The surface this binder covers on the flagellar assembly protein FliH, from Lactobacillales, is built mostly from helices, with a short strand alongside. It presents leucine, methionine and phenylalanine side chains among polar and charged ones. The binder is a 65-residue minibinder that meets it with two helices and the loop between them.

Target sequence: MQWLSKSVIKDIQVDGAQNATSIITEVPVIPVTPKTVGEMPDFESLEKKRQFLQEKEAKERLKQEQKEREARMQAEMEQLAQLKEQMLSEAHAQVAQMQEEAQRESEKLKETAYKEAYAKGEKEGYATGFNEGMEQAKQEGQSIVAIARSNVENLLEESQQYVLDKKNEWTQTSVEMAQMLIQKQFELDETTILSVLEPMWLAIEEPDQLLIIRTHPEHFTVINEEMIRRKAEIPNFRYAILKEQNYTPYQVEVESDEMLLTFNLEEELQQFLEQLKKDEANHEL

Starting binder sequence: GVEEIEAAMEAAKQQALDLLAKIKSGEVDFFSQEGTHRFGAIFLEVRRLGIMLQKEKKREARAAS

Here is the predicted structure of the unmutated complex.
């Protein structure tokens, strides 16, 4: 209460009240010396003394009444001052109590709010993480299955294409091998051309006809020697051998009045291999 | 007859298939005399039989009319 001692004392000190309460009591001792007197005291003098005493007593009553009023007023002022101080002290105590309660309630609310937010945040974080993880796992699983399915489909397509490619390789290789084998036969045996020609001229039913053989020049000698041999055996046999510069060594023609028979190795060989494949398929049925 | 020529052709074609399989496997050497001459001979035999078959079919068709 340091501010009360400086400012409140200044306001409570009323100047007039302290000056009026000073009391000076002086009782004059008046010695009364009796003297021998004629018995005739002045009567007027006694009346004056009586009036003086009455006035003195009246003044003293007034002074005493005034002192009593001042004392009552001072006591009431002290009572009001005490009541005022008591009311202020109670108000300060009540305010302090309210502030303390408010602070305790505030701290309790902060603690409760913190615990609830923490628990809610932990619960929501777990739920979000679980749901996101589950959704991601589903999508990854679907992706893995889709990729595996696509890989199986691709392997099946590649397997089918591999089989087709191998079948085509075998066919191509077979044609090339057959052509090389037969061309080699023509190189190794000059009479191979005769094995080609003989069925062709035997298919002509009338030996009296002119047989025209068109051949590559390299075969002329071998064919001519054979034709000379046939003419010696069949006197009516007539033939002509024509050298065709534009023919390959694997190409001949036999012509008569009724028939034209041709041979081309590449064409004949392809037909032969096609027949072999056709007959192989029929045997499986 | 026609049936005998067809049977001979089928037998020759089967021999060609067997020989090609043996050459592809390496059982018969590709450049050997057997590989070269035998395949050529089979081819020419099937061709000869094919010409004979067509001639025989024409002969049988004429006899049936």
């Amino acid at each position: 209460m340091q501010w009360l001692s400086k400012s409140v004392i200044k306001d409570i000190q009323v100047d007039g009240a302290q000056n009026a309460t000073s009391i000076i009591t002086e009782v004059p001792v008046i010695p009364v010396t009796p003297k021998t007197v004629g018995e005739m005291p002045d009567f007027e003098s006694l009346e004056k003394k009586r009036q003086f005493l009455q006035e003195k007593e009246a003044k003293e009553r007034l002074k005493q009444e005034q002192k009593e009023r001042e004392a009552r007023m001072q006591a009431e002022m002290e009572q009001l001052a005490q009541l005022k101080e008591q009311m202020l002290s109670e108000a300060h105590a009540q305010v302090a109590q309210m502030q303390e309660e408010a602070q305790r309630e505030s701290e309790k609310l902060k603690e409760t709010a913190y615990k609830e937010a923490y628990a809610k945040g932990e619960k929501e974080g777990y739920a979000t993480g679980f749901n996101e993880g589950m959704e991601q796992a589903k999508q990854e699983g679907q992706s893995i299955v889709a990729i595996a399915r696509s890989n199986v489909e691709n392997l099946l397509e590649e397997s089918q294409q591999y089989v087709l490619d191998k079948k085509n390789e075998w066919t191509q290789t077979s044609v090339e091998m057959a052509q090389m084998l037969i061309q080699k036969q023509f190189e190794l045996d000059e009479t191979t051309i005769l094995s080609v020609l003989e069925p062709m001229w035997l298919a002509i039913e009338e030996p009296d006809q002119l047989l025209i053989i068109r051949t590559h020049p390299e075969h002329f000698t071998v064919i001519n020697e054979e034709m000379i041999r046939r003419k010696a055996e069949i006197p009516n046999f007539r033939y002509a051998i024509l050298k065709e510069q534009n023919y390959t060594p694997y190409q001949v023609e036999v012509e008569s009045d009724e028939m034209l028979l041709t041979f081309n190795l590449e064409e004949e060989l392809q037909q032969f291999l096609e027949q072999l494949k056709k007959d192989e398929a029929n045997h499986e049925l | 007859g026609v049936e005998e020529i067809e049977a001979a052709m089928e037998a020759a074609k089967q021999q060609a298939l067997d020989l090609l399989a043996k050459i592809k496997s390496g059982e018969v050497d590709f450049f050997s005399q057997e590989g070269t001459h035998r395949f050529g001979a089979i081819f020419l035999e099937v061709r000869r039989l094919g010409i004979m078959l067509q001639k025989e079919k024409k002969r049988e068709a004429r006899a049936a009319s």

Every structure and outcome here is a computed view of the interface, and none is a laboratory measurement.

The starting design is the first running best. How does a candidate with Arg47→Trp, in the binder's second helix, compare?

Result: The replacement is predicted to boost binding greatly. Arg47 lies against target Met200 and Phe263, forms a salt bridge with Glu268 and hydrogen-bonds to the backbone of Val196. Trp47 gives up the salt bridge but keeps the hydrogen bond, and packs against all of these residues. Elsewhere, binder Leu20 and Leu44 reach target Ala178 and Ser195, respectively, and binder Glu10 gains a hydrogen bond to Gln275. The indole probably suits this largely nonpolar patch because it offers a broad hydrophobic face while retaining a hydrogen-bond donor. Trp47 is carried forward.

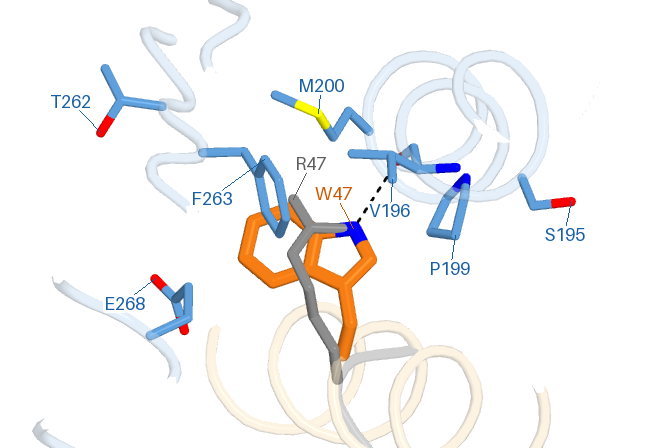
Arg47→Trp, with the old side chain in gray, the new one in orange and target residues, including Val196, Met200, Phe263 and Glu268, in blue. Here and below, any dashes link polar atoms that lie close in one sampled model; the description keeps to bonds found in a majority of the models.

What does Phe39→Met, earlier in the same helix, do to the running best?

Result: Predicted binding gets a boost, and Met39 is kept. Both side chains touch target Ala178, Leu181 and Ile182, so the contacts change only elsewhere. Binder Ala16 now meets target Leu276 and binder Leu17 reaches Asp279 and Glu280, while binder Glu10 loses its hydrogen bond. A flexible methionine may fill the site in a way that lets the first helix settle closer than the rigid ring allows.

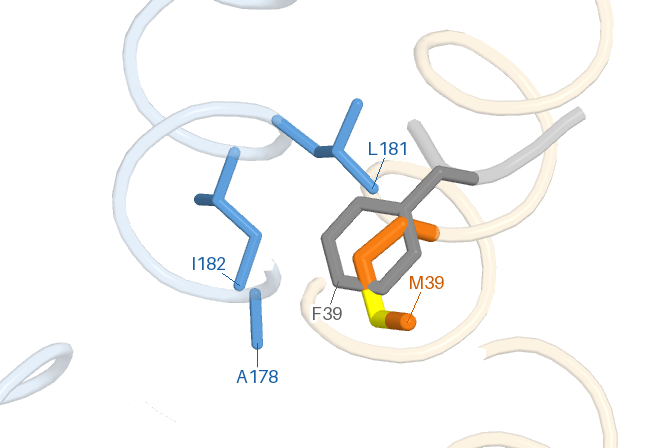
Phe39→Met beside target Ala178, Leu181 and Ile182.

How does Lys13→Gln, in the binder's first helix, fare?

Result: It is predicted to diminish binding. Lys13 hydrogen-bonds to target Gln275 and lies along Gln275 and Leu276, whereas Gln13 touches Phe272 in a shifted pose. The binder's Ala16 and Leu17 also lose their contacts with target Leu276 and Asp279, respectively. New contacts form and binder Glu10 moves away from the like charge of Asp279, but this apparently does not compensate. Lysine's reach and charge may help position the helix, and Lys13 stays.

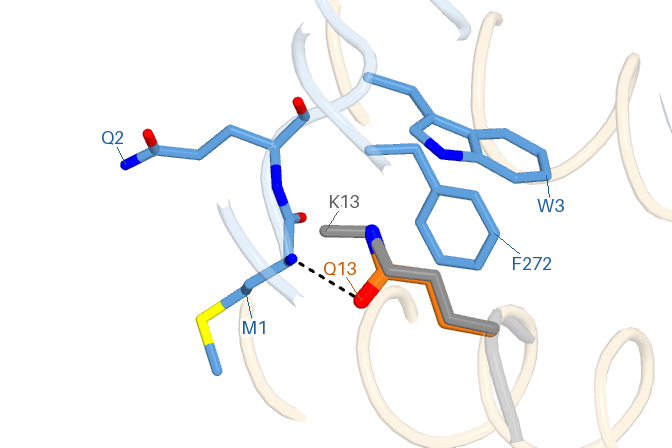
Lys13→Gln, with the old binder laid onto the new pose, near target Met1, Gln2, Trp3 and Phe272.

What follows from Phe43→His in the binder's second helix?

Result: Modelled binding is greatly diminished, and the running best stands. Phe43 sits among target Ile182, Phe186, Phe263, Leu265, Glu268, Leu269 and Phe272. With histidine, the binder cannot be placed reliably, so there are no new contacts to interpret. A smaller, polar ring is probably a poor match for such hydrophobic surroundings.

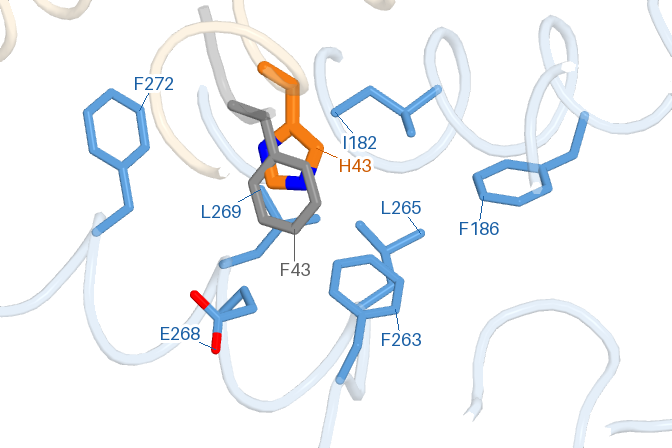
Phe43→His among target residues including Ile182, Phe186, Phe263 and Phe272.

And what of Phe43→Leu?

Result: This replacement is also predicted to diminish binding sharply. Of the ring's target partners, Leu43 retains only Ile182. The binder shifts, its Lys13 losing target Gln275 and its Ala16 losing Leu276. Since leucine is nonpolar, hydrophobicity alone seems insufficient here, and the size and flat shape of phenylalanine probably matter too. Phe43 is retained.

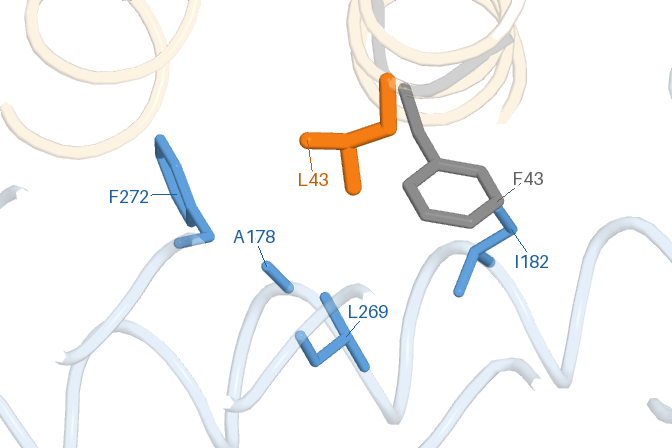
Phe43→Leu, with the old binder overlaid on the new pose, beside target Ala178, Ile182, Leu269 and Phe272.

What is the effect of Arg59→Val, toward the far end of the binder's second helix?

Result: Predicted binding is essentially unchanged. Neither side chain makes lasting contact with the target, which probably explains why losing both length and charge matters so little. The running best keeps Arg59.

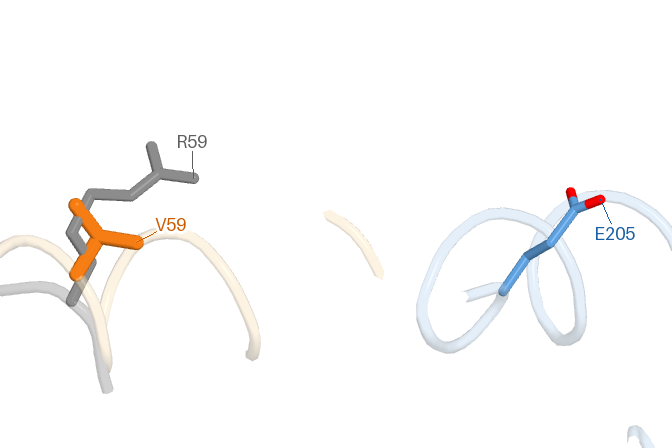
Arg59→Val, shown with target Glu205.

How does a candidate with Thr36→Gln, early in the binder's second helix, rank?

Result: It is level with the running best in predicted binding. Thr36 rests against target Lys184 and Gln185, and Gln36 keeps those contacts while adding a hydrogen bond to Gln185. Polar groups must give up bonds to water in order to pair, which may cancel the benefit. The replacement is not adopted.

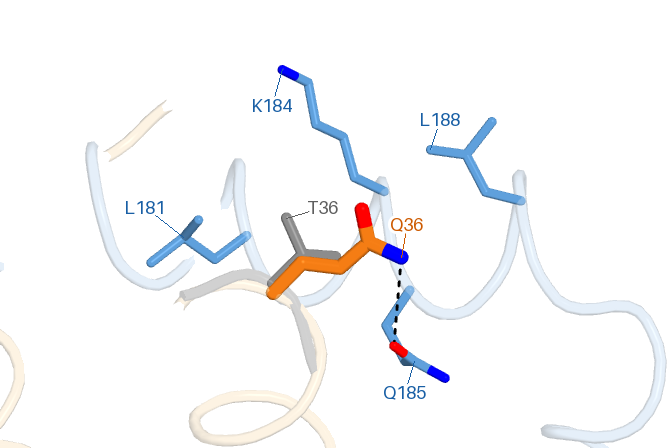
Thr36→Gln near target Leu181, Lys184, Gln185 and Leu188.

What happens with Thr36→Met instead?

Result: Again, binding is expected to stay about the same. Met36 preserves the contacts with target Lys184 and Gln185 and extends to Leu188. With neither a new hydrogen bond nor extra nonpolar contact making a clear difference, this position appears tolerant. Thr36 remains.

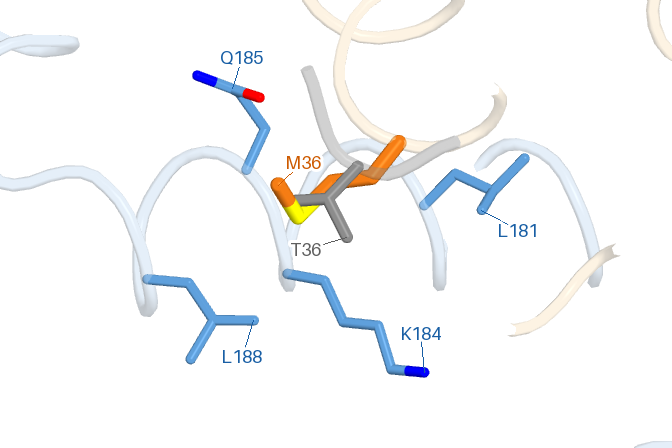
Thr36→Met alongside target Leu181, Lys184, Gln185 and Leu188.

Where does Gln14→Asn, in the binder's first helix, leave the design?

Result: Computed binding holds steady. Glutamine only grazes target His283, and the shorter asparagine does likewise, so there seems to be little interaction to gain or lose. Gln14 stays in the running best.

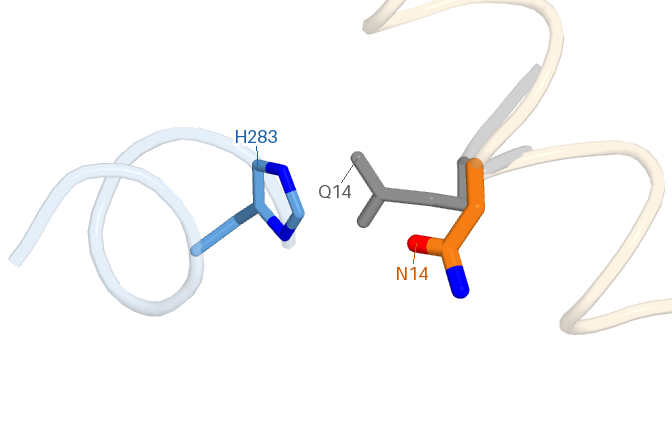
Gln14→Asn, shown with target His283.

Back in the binder's second helix, how does Phe43→Thr compare?

Result: Threonine is predicted to diminish binding severely, and the candidate is set aside. Where Phe43 nestles against target Phe186, Phe263, Phe272 and their neighbours, this candidate yields no trustworthy arrangement of the complex. A small, polar side chain presumably leaves much of the site empty, consistent with the histidine and leucine results.

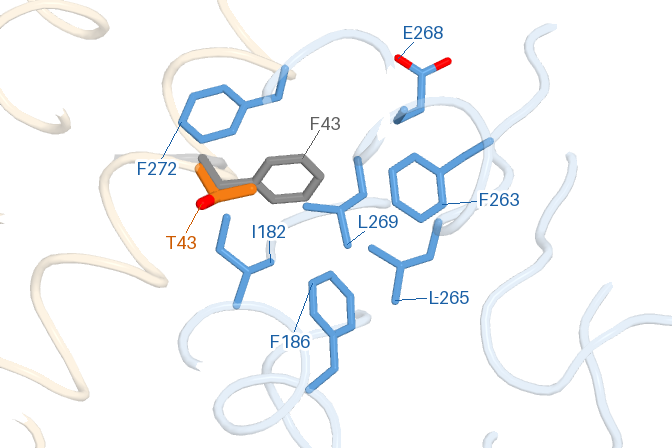
Phe43→Thr, with the candidate laid onto the earlier design's pose, among target residues including Ile182, Phe186, Phe263 and Phe272.

What does Leu44→Trp do at the neighbouring binder position?

Result: It diminishes predicted binding. Leu44 touches target Ser195 and Val196, while Trp44 contacts Ile182, Val196 and Phe263 in an altered pose. Binder Phe31 and Thr36 pick up target Met177, and binder Leu20 trades Ser174 for Thr171. Meanwhile, binder Lys13 loses its hydrogen bond to Gln275, and binder Leu17 leaves Leu276. The bulky ring seems to find room at the expense of the first helix's placement, so Leu44 is kept.

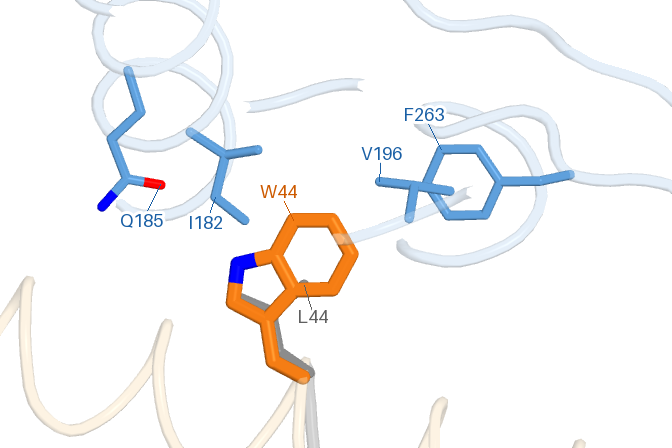
Leu44→Trp, with the old binder superimposed on the new pose, near target Ile182, Gln185, Val196 and Phe263.

How does the design respond to Ala16→Phe in its first helix?

Result: The replacement is predicted to diminish binding by a wide margin. Ala16 touches target Leu276, and Phe16 adds Ala178 and Phe272. However, binder Leu17 loses Asp279 and Glu280, and binder Lys13 exchanges its hydrogen bond to Gln275 for a salt bridge with Asp279 and contact with Phe272. The ring may crowd a closely fitted spot, though the contacts alone do not explain so large a loss. Ala16 stays.

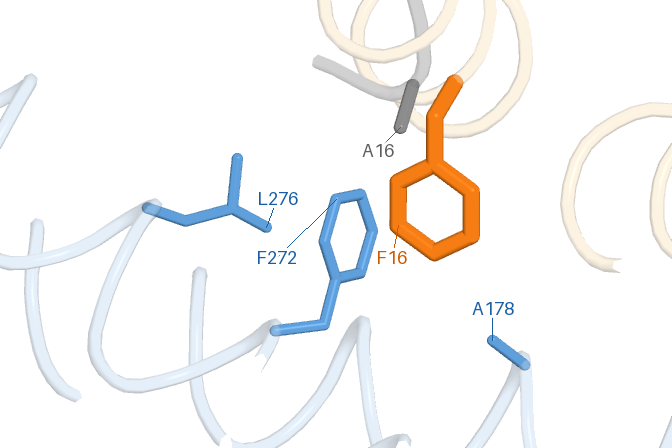
Ala16→Phe beside target Ala178, Phe272 and Leu276.

What comes of Gly35→Ala, early in the binder's second helix?

Result: Alanine is predicted to boost binding, and this candidate becomes the running best. Gly35 scarcely reaches target Leu181, whereas Ala35 packs against it. The added methyl group probably fills a small nonpolar gap, and alanine's greater preference for helices may also help.

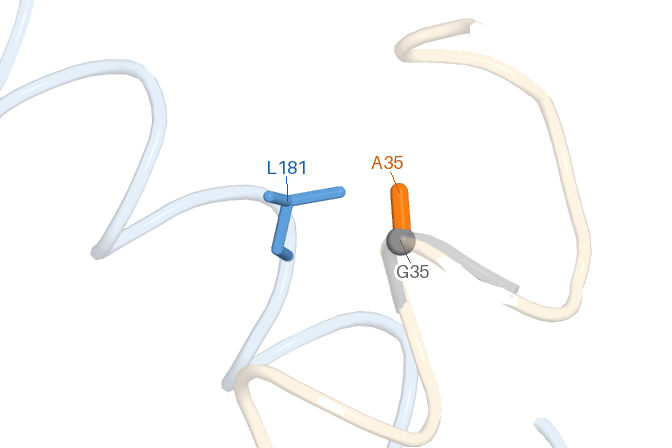
Gly35→Ala next to target Leu181.

How does His37→Thr, two positions along the binder, fare?

Result: Little changes in predicted binding. Histidine and threonine each make only glancing contact with target Gln185, which suggests that this side chain contributes little to the interface. His37 is retained.

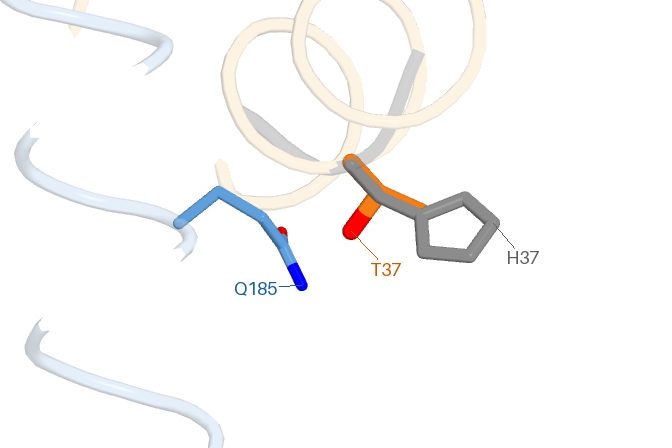
His37→Thr, shown with target Gln185.

The best candidate overall carries Gly35→Ala/Phe39→Met/Arg47→Trp. Together, these replacements are predicted to boost binding greatly over the start, and the interface is modelled with confidence.

Final binder sequence: GVEEIEAAMEAAKQQALDLLAKIKSGEVDFFSQEATHRMGAIFLEVWRLGIMLQKEKKREARAAS

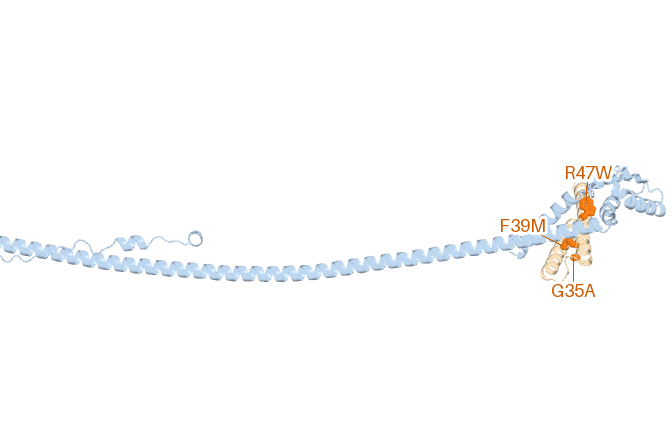
The whole final complex, with the target in pale blue, the binder in pale orange and the side chains that differ from the start as orange spheres.

Against this surface of FliH, the predictions favor a second binder helix with well-fitted nonpolar side chains. Position 43 calls for phenylalanine's large nonpolar ring among target Ile182, Phe186, Phe263 and Phe272. Position 47 prefers tryptophan to arginine, covering target Met200 and Phe263 while hydrogen-bonding to the backbone of Val196. Near target Leu181, a flexible methionine at 39 and a small alanine at 35 are preferred. On the first helix, the predictions favor lysine at 13, reaching target Gln275, and alanine at 16, against Leu276.

They disfavor smaller or more polar residues at 43, glutamine at 13, and bulky aromatics at 16 or 44, where added local contact comes with losses elsewhere. The replacements tried at binder positions 14, 36, 37 and 59 leave predicted binding much as it is.